Biochemist: The target is a voltage-gated potassium channel from Bacillaceae, possibly just one domain of it.

Target sequence: MNYTNQDHIIIIGWNKKSESAINELLKSNQKVEVVLIDTLERSPVDVSNERVHYIQGSPTEKETLYKANINKAKSVIVFSDDTIPDSSLRDAKTLNVAIVV

Starting minibinder: MNAIIFEEFPDYFVVKIISDNPDEIPEIVELNPLIIRAITDSDVDLEEIFDENGEVVFRFRPV

In silico complex, binder last:
Amino acid sequence: MNYTNQDHIIIIGWNKKSESAINELLKSNQKVEVVLIDTLERSPVDVSNERVHYIQGSPTEKETLYKANINKAKSVIVFSDDTIPDSSLRDAKTLNVAIVV
Amino acid sequence: MNAIIFEEFPDYFVVKIISDNPDEIPEIVELNPLIIRAITDSDVDLEEIFDENGEVVFRFRPV
Repeated sequence: MNYTNQDHIIIIGWNKKSESAINELLKSNQKVEVVLIDTLERSPVDVSNERVHYIQGSPTEKETLYKANINKAKSVIVFSDDTIPDSSLRDAKTLNVAIVV
Repeated sequence: MNAIIFEEFPDYFVVKIISDNPDEIPEIVELNPLIIRAITDSDVDLEEIFDENGEVVFRFRPV
């Protein structure tokens, strides 16, 4: 379940915005690989596409980020909105990314 | 490596970019116009660019 390649793009959070972003990234770059992180029990993305990967876990846990090989990623994109009830979740995601980088 | 944080508010979007390599920020901006359009389902205007505690912040407002 660990992603081991590098120069990939990590997407944190599954919603309408991140779905659109993933689709646009795949269209705009034929070689990019995308790793989605969310807590959903099943992958919301079609993992039969070799360029799209899913890691189930909480982005507030460093182990989840390490499974996505975050320290070798090109970029990490965090999607949050005004409906998130706990701003500490957003801060925890940002802190974990800063520690790993 | 870069961290890109999208925050949606009722009337605008904020994109924060944290980079360990400042030379990469222009490249990230080039990628983001298409992504911003895709995630907003609308045209947006860039209202403001400012630096906040080592983060480059972009604020967008829907047209």

Structural biologist: All structures and binding effects here are computed; none of these binders has been made or tested.

Biochemist: The first step changes binder isoleucine 5 to glutamate. It sits in the first strand, against target Val78 and Thr94.

Structural biologist: That is predicted to bind far worse than the starting design, our baseline. No reliable bound arrangement emerges, probably because a charge is costly on this largely nonpolar patch.

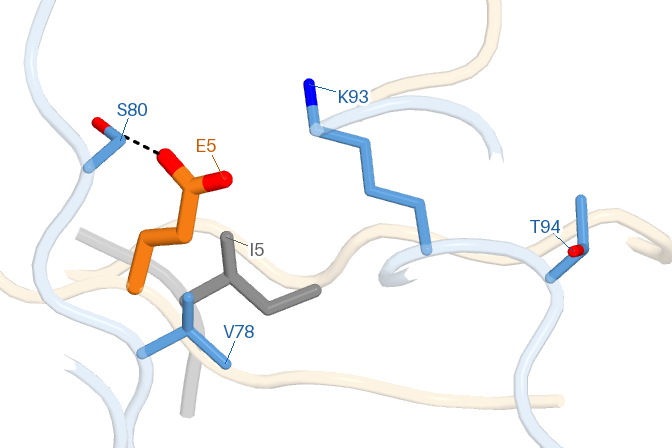
Isoleucine 5 to glutamate near target Val78, Ser80, Lys93 and Thr94, with the old side chain gray, the new one orange and target residues blue. Dashes in these pictures mark polar contacts in a single prediction; the text goes by what most predictions agree on, which may be fewer bonds.

Biochemist: What about isoleucine 39 to valine, in the binder's second helix, which rests on target Lys17, Ala21 and Phe79?

Structural biologist: It scores level with the baseline and isn't kept. Valine reaches the same residues and adds a backbone hydrogen bond to Lys17, so isoleucine's extra carbon seems dispensable.

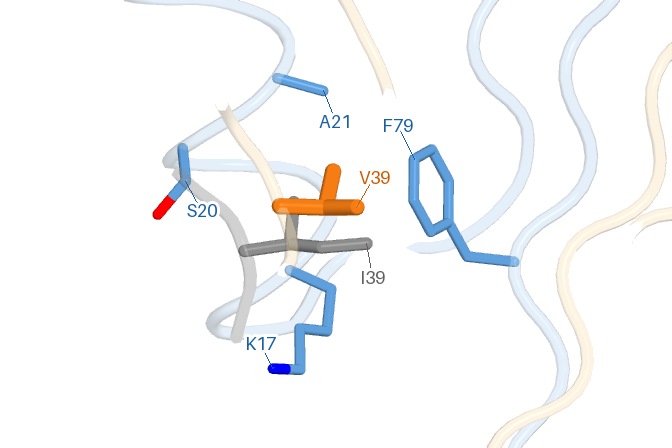
Isoleucine 39 to valine, with target Lys17, Ser20, Ala21 and Phe79.

Biochemist: And neighboring alanine 38 to histidine? The alanine touches target Ser20 and Glu24, and its backbone hydrogen-bonds to Ser20.

Structural biologist: Predicted binding hardly moves, so alanine stays. Histidine gives up Ser20 but hydrogen-bonds to Glu24, perhaps an even trade.

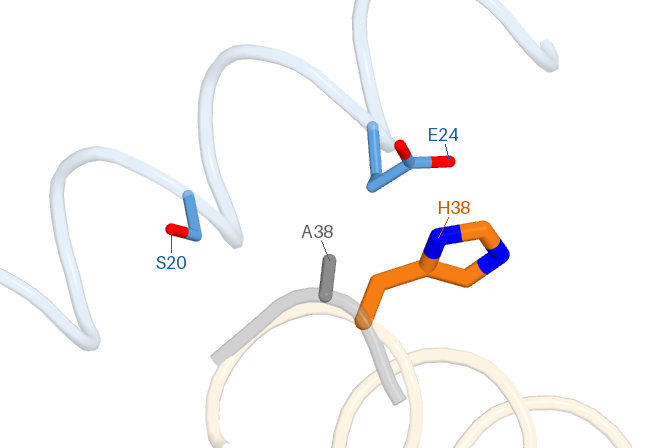
Alanine 38 to histidine, with target Ser20 and Glu24.

Biochemist: In the first strand, glutamate 8 to valine? The glutamate forms a salt bridge with target Lys17 but lies near the negative Asp81.

Structural biologist: Expect that to hurt badly. The model cannot place the binder with confidence, suggesting that the salt bridge outweighs any repulsion.

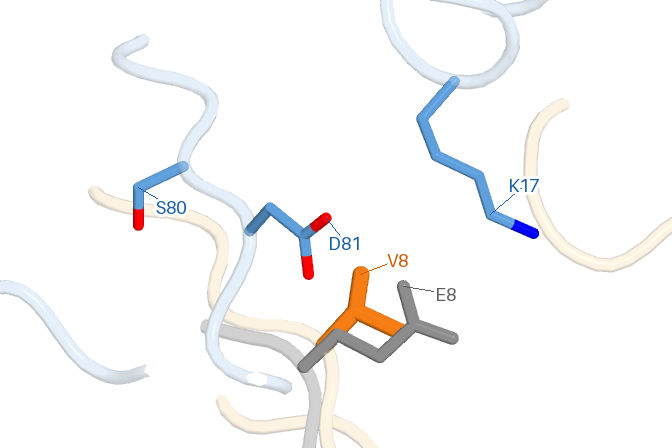
Glutamate 8 to valine, with target Lys17, Ser80 and Asp81.

Biochemist: Back beside target Ser20 and Glu24, how does alanine 38 to arginine fare?

Structural biologist: It scores below the baseline, with no dependable docking. Histidine is tolerated, so arginine's greater length or full charge may be the trouble.

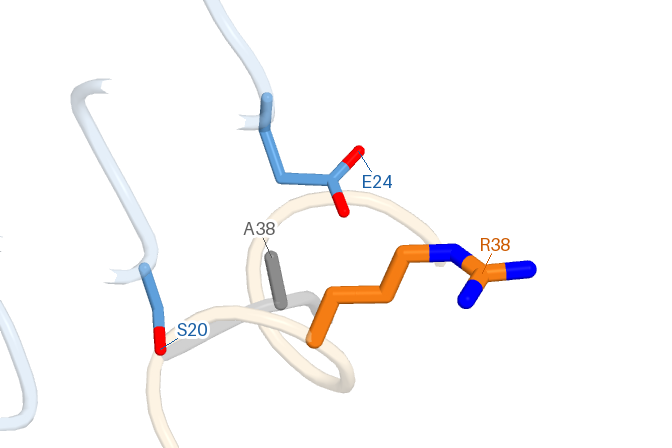
Alanine 38 to arginine, with target Ser20 and Glu24.

Biochemist: Suppose we change isoleucine 39 to glutamine, over target Lys17, Ala21 and Phe79.

Structural biologist: The prediction is essentially unchanged, and the baseline stands. Yet glutamine holds no lasting contact, and binder Met1 loses target Val76. The contacts don't explain this tolerance.

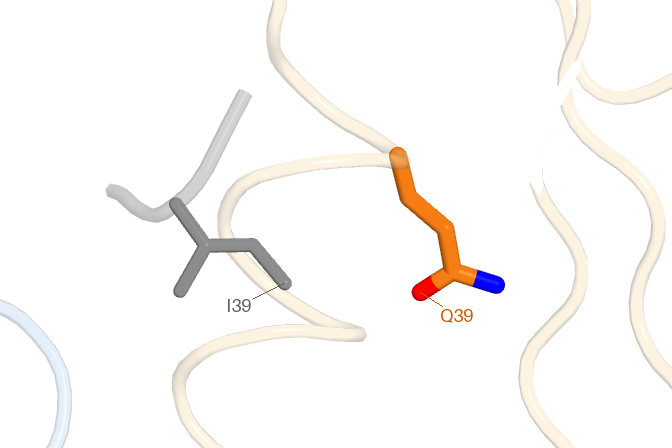
Isoleucine 39 to glutamine, with the old binder overlaid on the new pose.

Biochemist: In the first helix, glutamate 27 to leucine? The glutamate pairs with target Lys74.

Structural biologist: It is expected neither to help nor to hurt, and isn't adopted. Leucine finds no stable partner, so that salt bridge apparently contributes little.

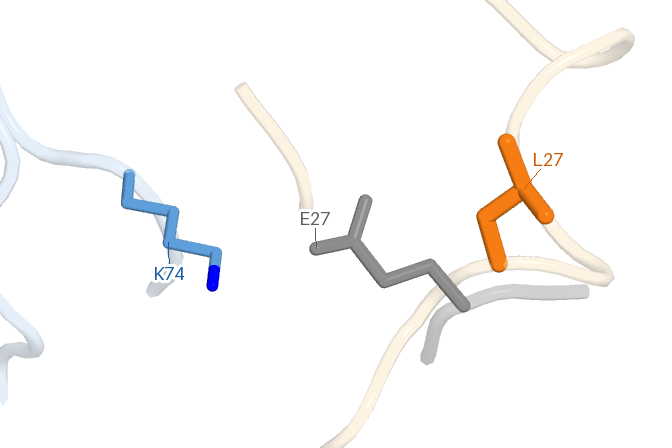
Glutamate 27 to leucine, with target Lys74.

Biochemist: Next is isoleucine 35 to methionine, where the second helix meets target Leu25.

Structural biologist: This is predicted to bind better and becomes the baseline. Methionine spans target Ala21, Glu24 and Leu25, its flexible chain probably fitting that helix more fully. Binder Met1 loses Val76, but binder Glu30 now touches target Ile9, forms a salt bridge with Lys74 and hydrogen-bonds to Ser75.

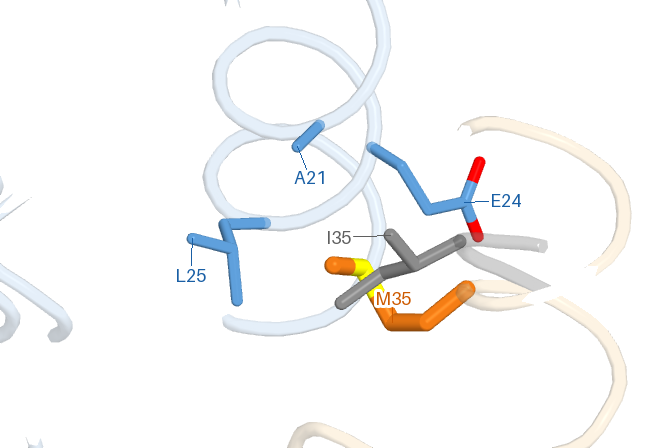
Isoleucine 35 to methionine, with target Ala21, Glu24 and Leu25.

Biochemist: On that background, isoleucine 39 to valine again, against target Lys17, Ala21 and Phe79?

Structural biologist: Now it scores above the baseline and is carried forward. Valine keeps those partners, and binder Asn2 gains a hydrogen bond to target Ser75. The smaller residue may sit better beside Met35, a helical turn away.

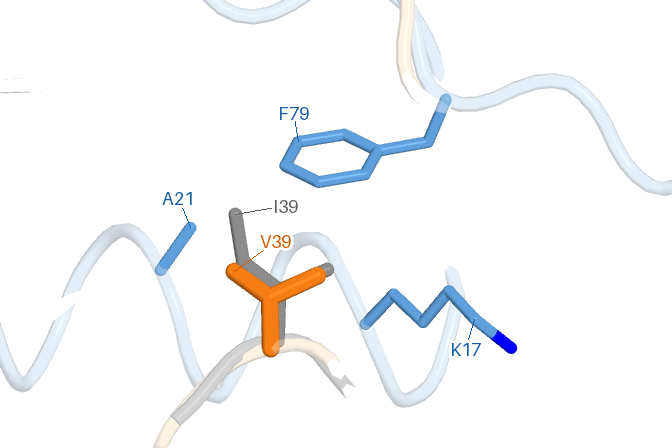
Isoleucine 39 to valine, with target Lys17, Ala21 and Phe79.

Biochemist: Then come methionine 1 to proline, alanine 3 to isoleucine and leucine 34 to arginine together. Met1 lies on target Ile70, Ala73 and Val101, Ala3 grazes Val76, and Leu34 grazes Glu24.

Structural biologist: The set is predicted to boost binding, and all are kept. Pro1 contacts target Ala73, Ser75, Val76 and Val101, Ile3 reaches Val97, and Arg34 only brushes Glu24. Binder Asn2 loses its Ser75 bond. Extra nonpolar packing may help, but no single substitution can take the credit.

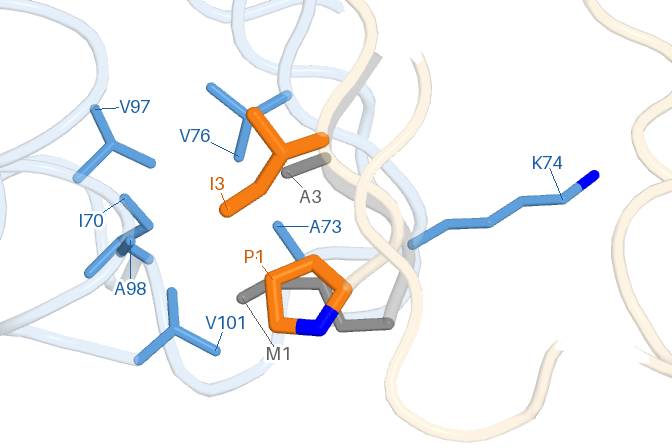
Methionine 1 to proline and alanine 3 to isoleucine, with target Ile70, Ala73, Lys74, Val76, Val97, Ala98 and Val101.

Biochemist: What of lysine 16 to arginine, in the second strand? The lysine has no regular contact with the target.

Structural biologist: It is expected to help, giving a new baseline. Arginine sits near target Arg90, a like charge, which cannot explain the gain. The benefit may be indirect: binder Pro1, Phe9 and Ala38 pick up target Asn71, Thr83 and Ser20, respectively.

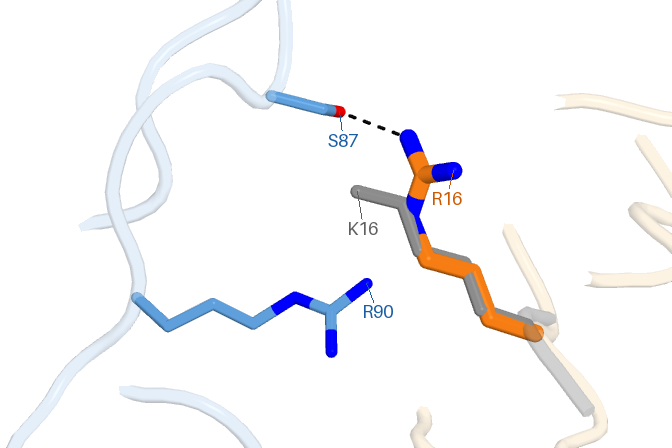
Lysine 16 to arginine, with target Ser87 and Arg90.

Biochemist: And aspartate 20 to alanine, in a binder loop that now stays clear of the target?

Structural biologist: Predicted binding diminishes, so aspartate remains. Alanine makes no contact either, while binder Pro1, Glu30 and Ala38 lose target Asn71, Ile9 and Ser20. Perhaps aspartate steadies the loop.

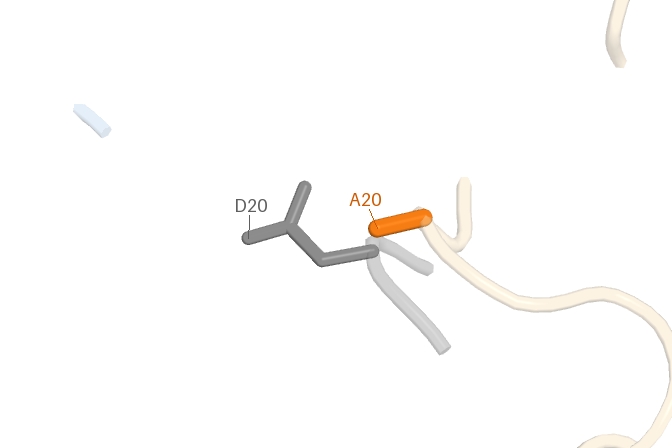
Aspartate 20 to alanine, with no target residue close enough to draw.

Biochemist: Proline 62 to leucine, in the fourth strand, also away from the target?

Structural biologist: That scores far below the baseline. Leucine doesn't engage the target, and the contacts gained with Arg16 disappear. Proline may support the binder's fold, though the contacts don't explain so large a drop.

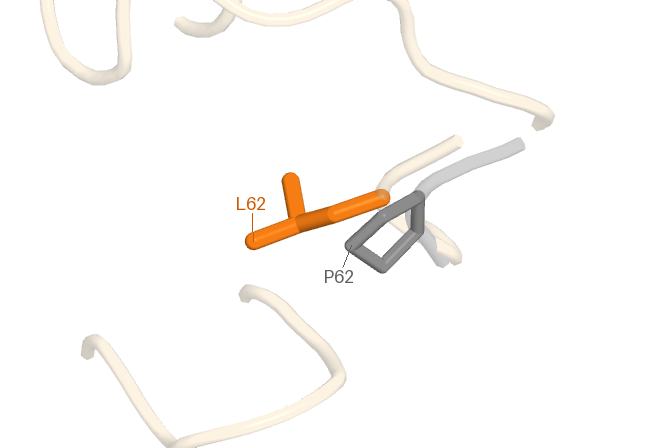
Proline 62 to leucine, with the old binder overlaid on the new pose.

Biochemist: How about valine 14 to isoleucine, a second-strand position without a consistent target partner?

Structural biologist: It is predicted to bind about as well, and valine stays. Isoleucine likewise stays off the target; binder Phe9 adds target Ile84, to no evident benefit.

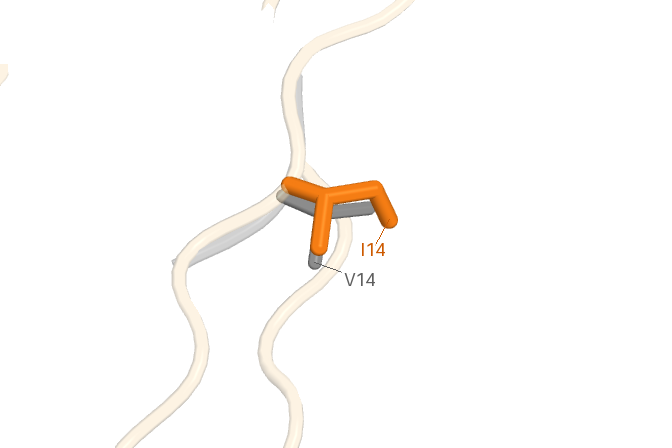
Valine 14 to isoleucine, with no target residue close enough to draw.

Biochemist: Take glutamate 55 to arginine. This fourth-strand glutamate forms a salt bridge with target Arg90.

Structural biologist: The reversal is expected to hurt and is dropped. Arginine merely skims target Leu95, and the lost charge pairing is the likely cause. Binder Ile5 gains target Val78, but Glu8 nears the negative Asp82, and Pro1, Ile3 and Phe9 lose Asn71, Val97 and Thr83.

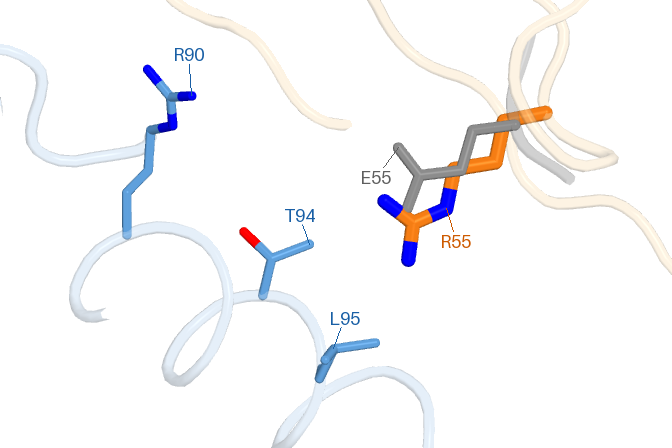
Glutamate 55 to arginine, with target Arg90, Thr94 and Leu95.

Biochemist: What does asparagine 2 to leucine do? Its backbone hydrogen-bonds to the backbone of target Lys74 and Val76.

Structural biologist: It is predicted to diminish binding sharply. Those bonds survive, leucine touches target Ser75, and binder Ile5 gains Val78, but the contacts that came with Arg16 go. This spot, beside polar target residues, may prefer a small polar side chain.

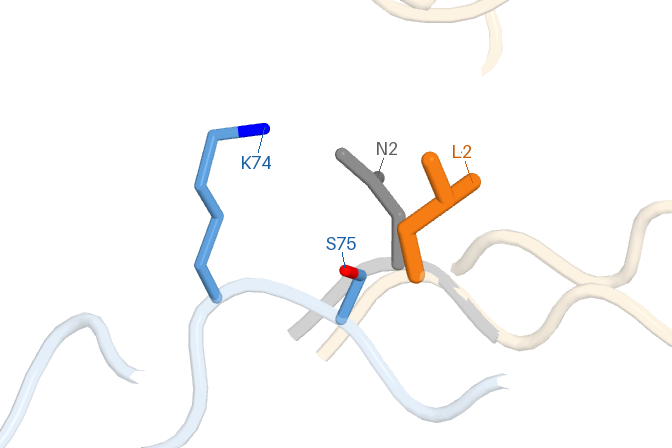
Asparagine 2 to leucine, with target Lys74 and Ser75.

Biochemist: And isoleucine 5 to tryptophan? In this baseline the isoleucine leans on target Thr94.

Structural biologist: It scores lower and isn't kept. Tryptophan contacts target Val78 and Lys93 instead, and binder Glu7 pairs with Arg90, but the contacts to target Asn71, Thr83 and Ser20 are lost. Taken with the glutamate result, this suggests a site suited to modest, nonpolar side chains.

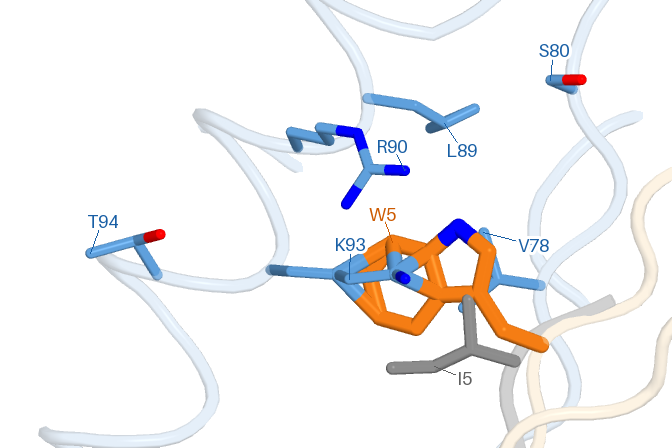
Isoleucine 5 to tryptophan, with target Val78, Ser80, Leu89, Arg90, Lys93 and Thr94.

Biochemist: Which design comes out best?

Structural biologist: The one carrying Pro1, Ile3, Arg16, Arg34, Met35 and Val39. It is predicted to bind far better than the start, with a confidently modelled interface.

Final sequence: PNIIIFEEFPDYFVVRIISDNPDEIPEIVELNPRMIRAVTDSDVDLEEIFDENGEVVFRFRPV

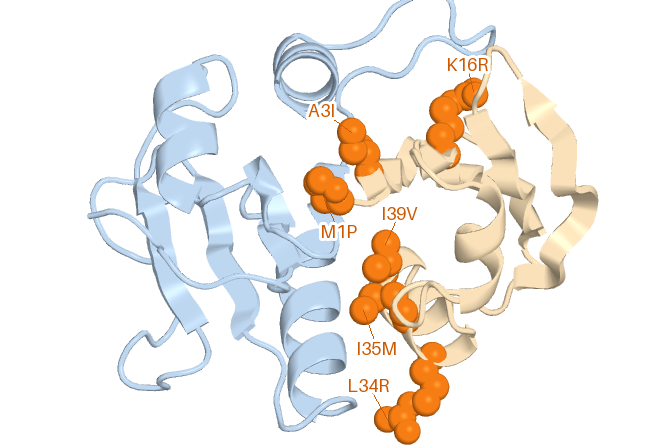
The final complex, with the target pale blue, the binder pale orange and side chains that differ from the start as orange spheres.

Biochemist: So what does this target want from a binder?

Structural biologist: The predictions favor a strand whose backbone pairs with target Lys74, Val76, Val78 and Ser80, through binder Asn2, Ile4 and Phe6. Nonpolar side chains line it: Ile4 and Phe6 over target Ile77 and Phe79, Pro1 and Ile3 toward Val101, and Ile5 on Thr94.

Alongside, they favor a helix with flexible, nonpolar Met35 across target Ala21, Glu24 and Leu25, and compact Val39 by Phe79. Acidic residues at binder positions 8 and 55 suit target Lys17 and Arg90. In the final model, binder Glu30 also pairs with Lys74 and Arg34 with Glu24, though neither is examined alone.

The predictions argue against glutamate or tryptophan at binder position 5, leucine at 2, arginine at 38, and giving up either Glu8 or Glu55. They also favor keeping binder Asp20 and Pro62, even though these lie off the interface.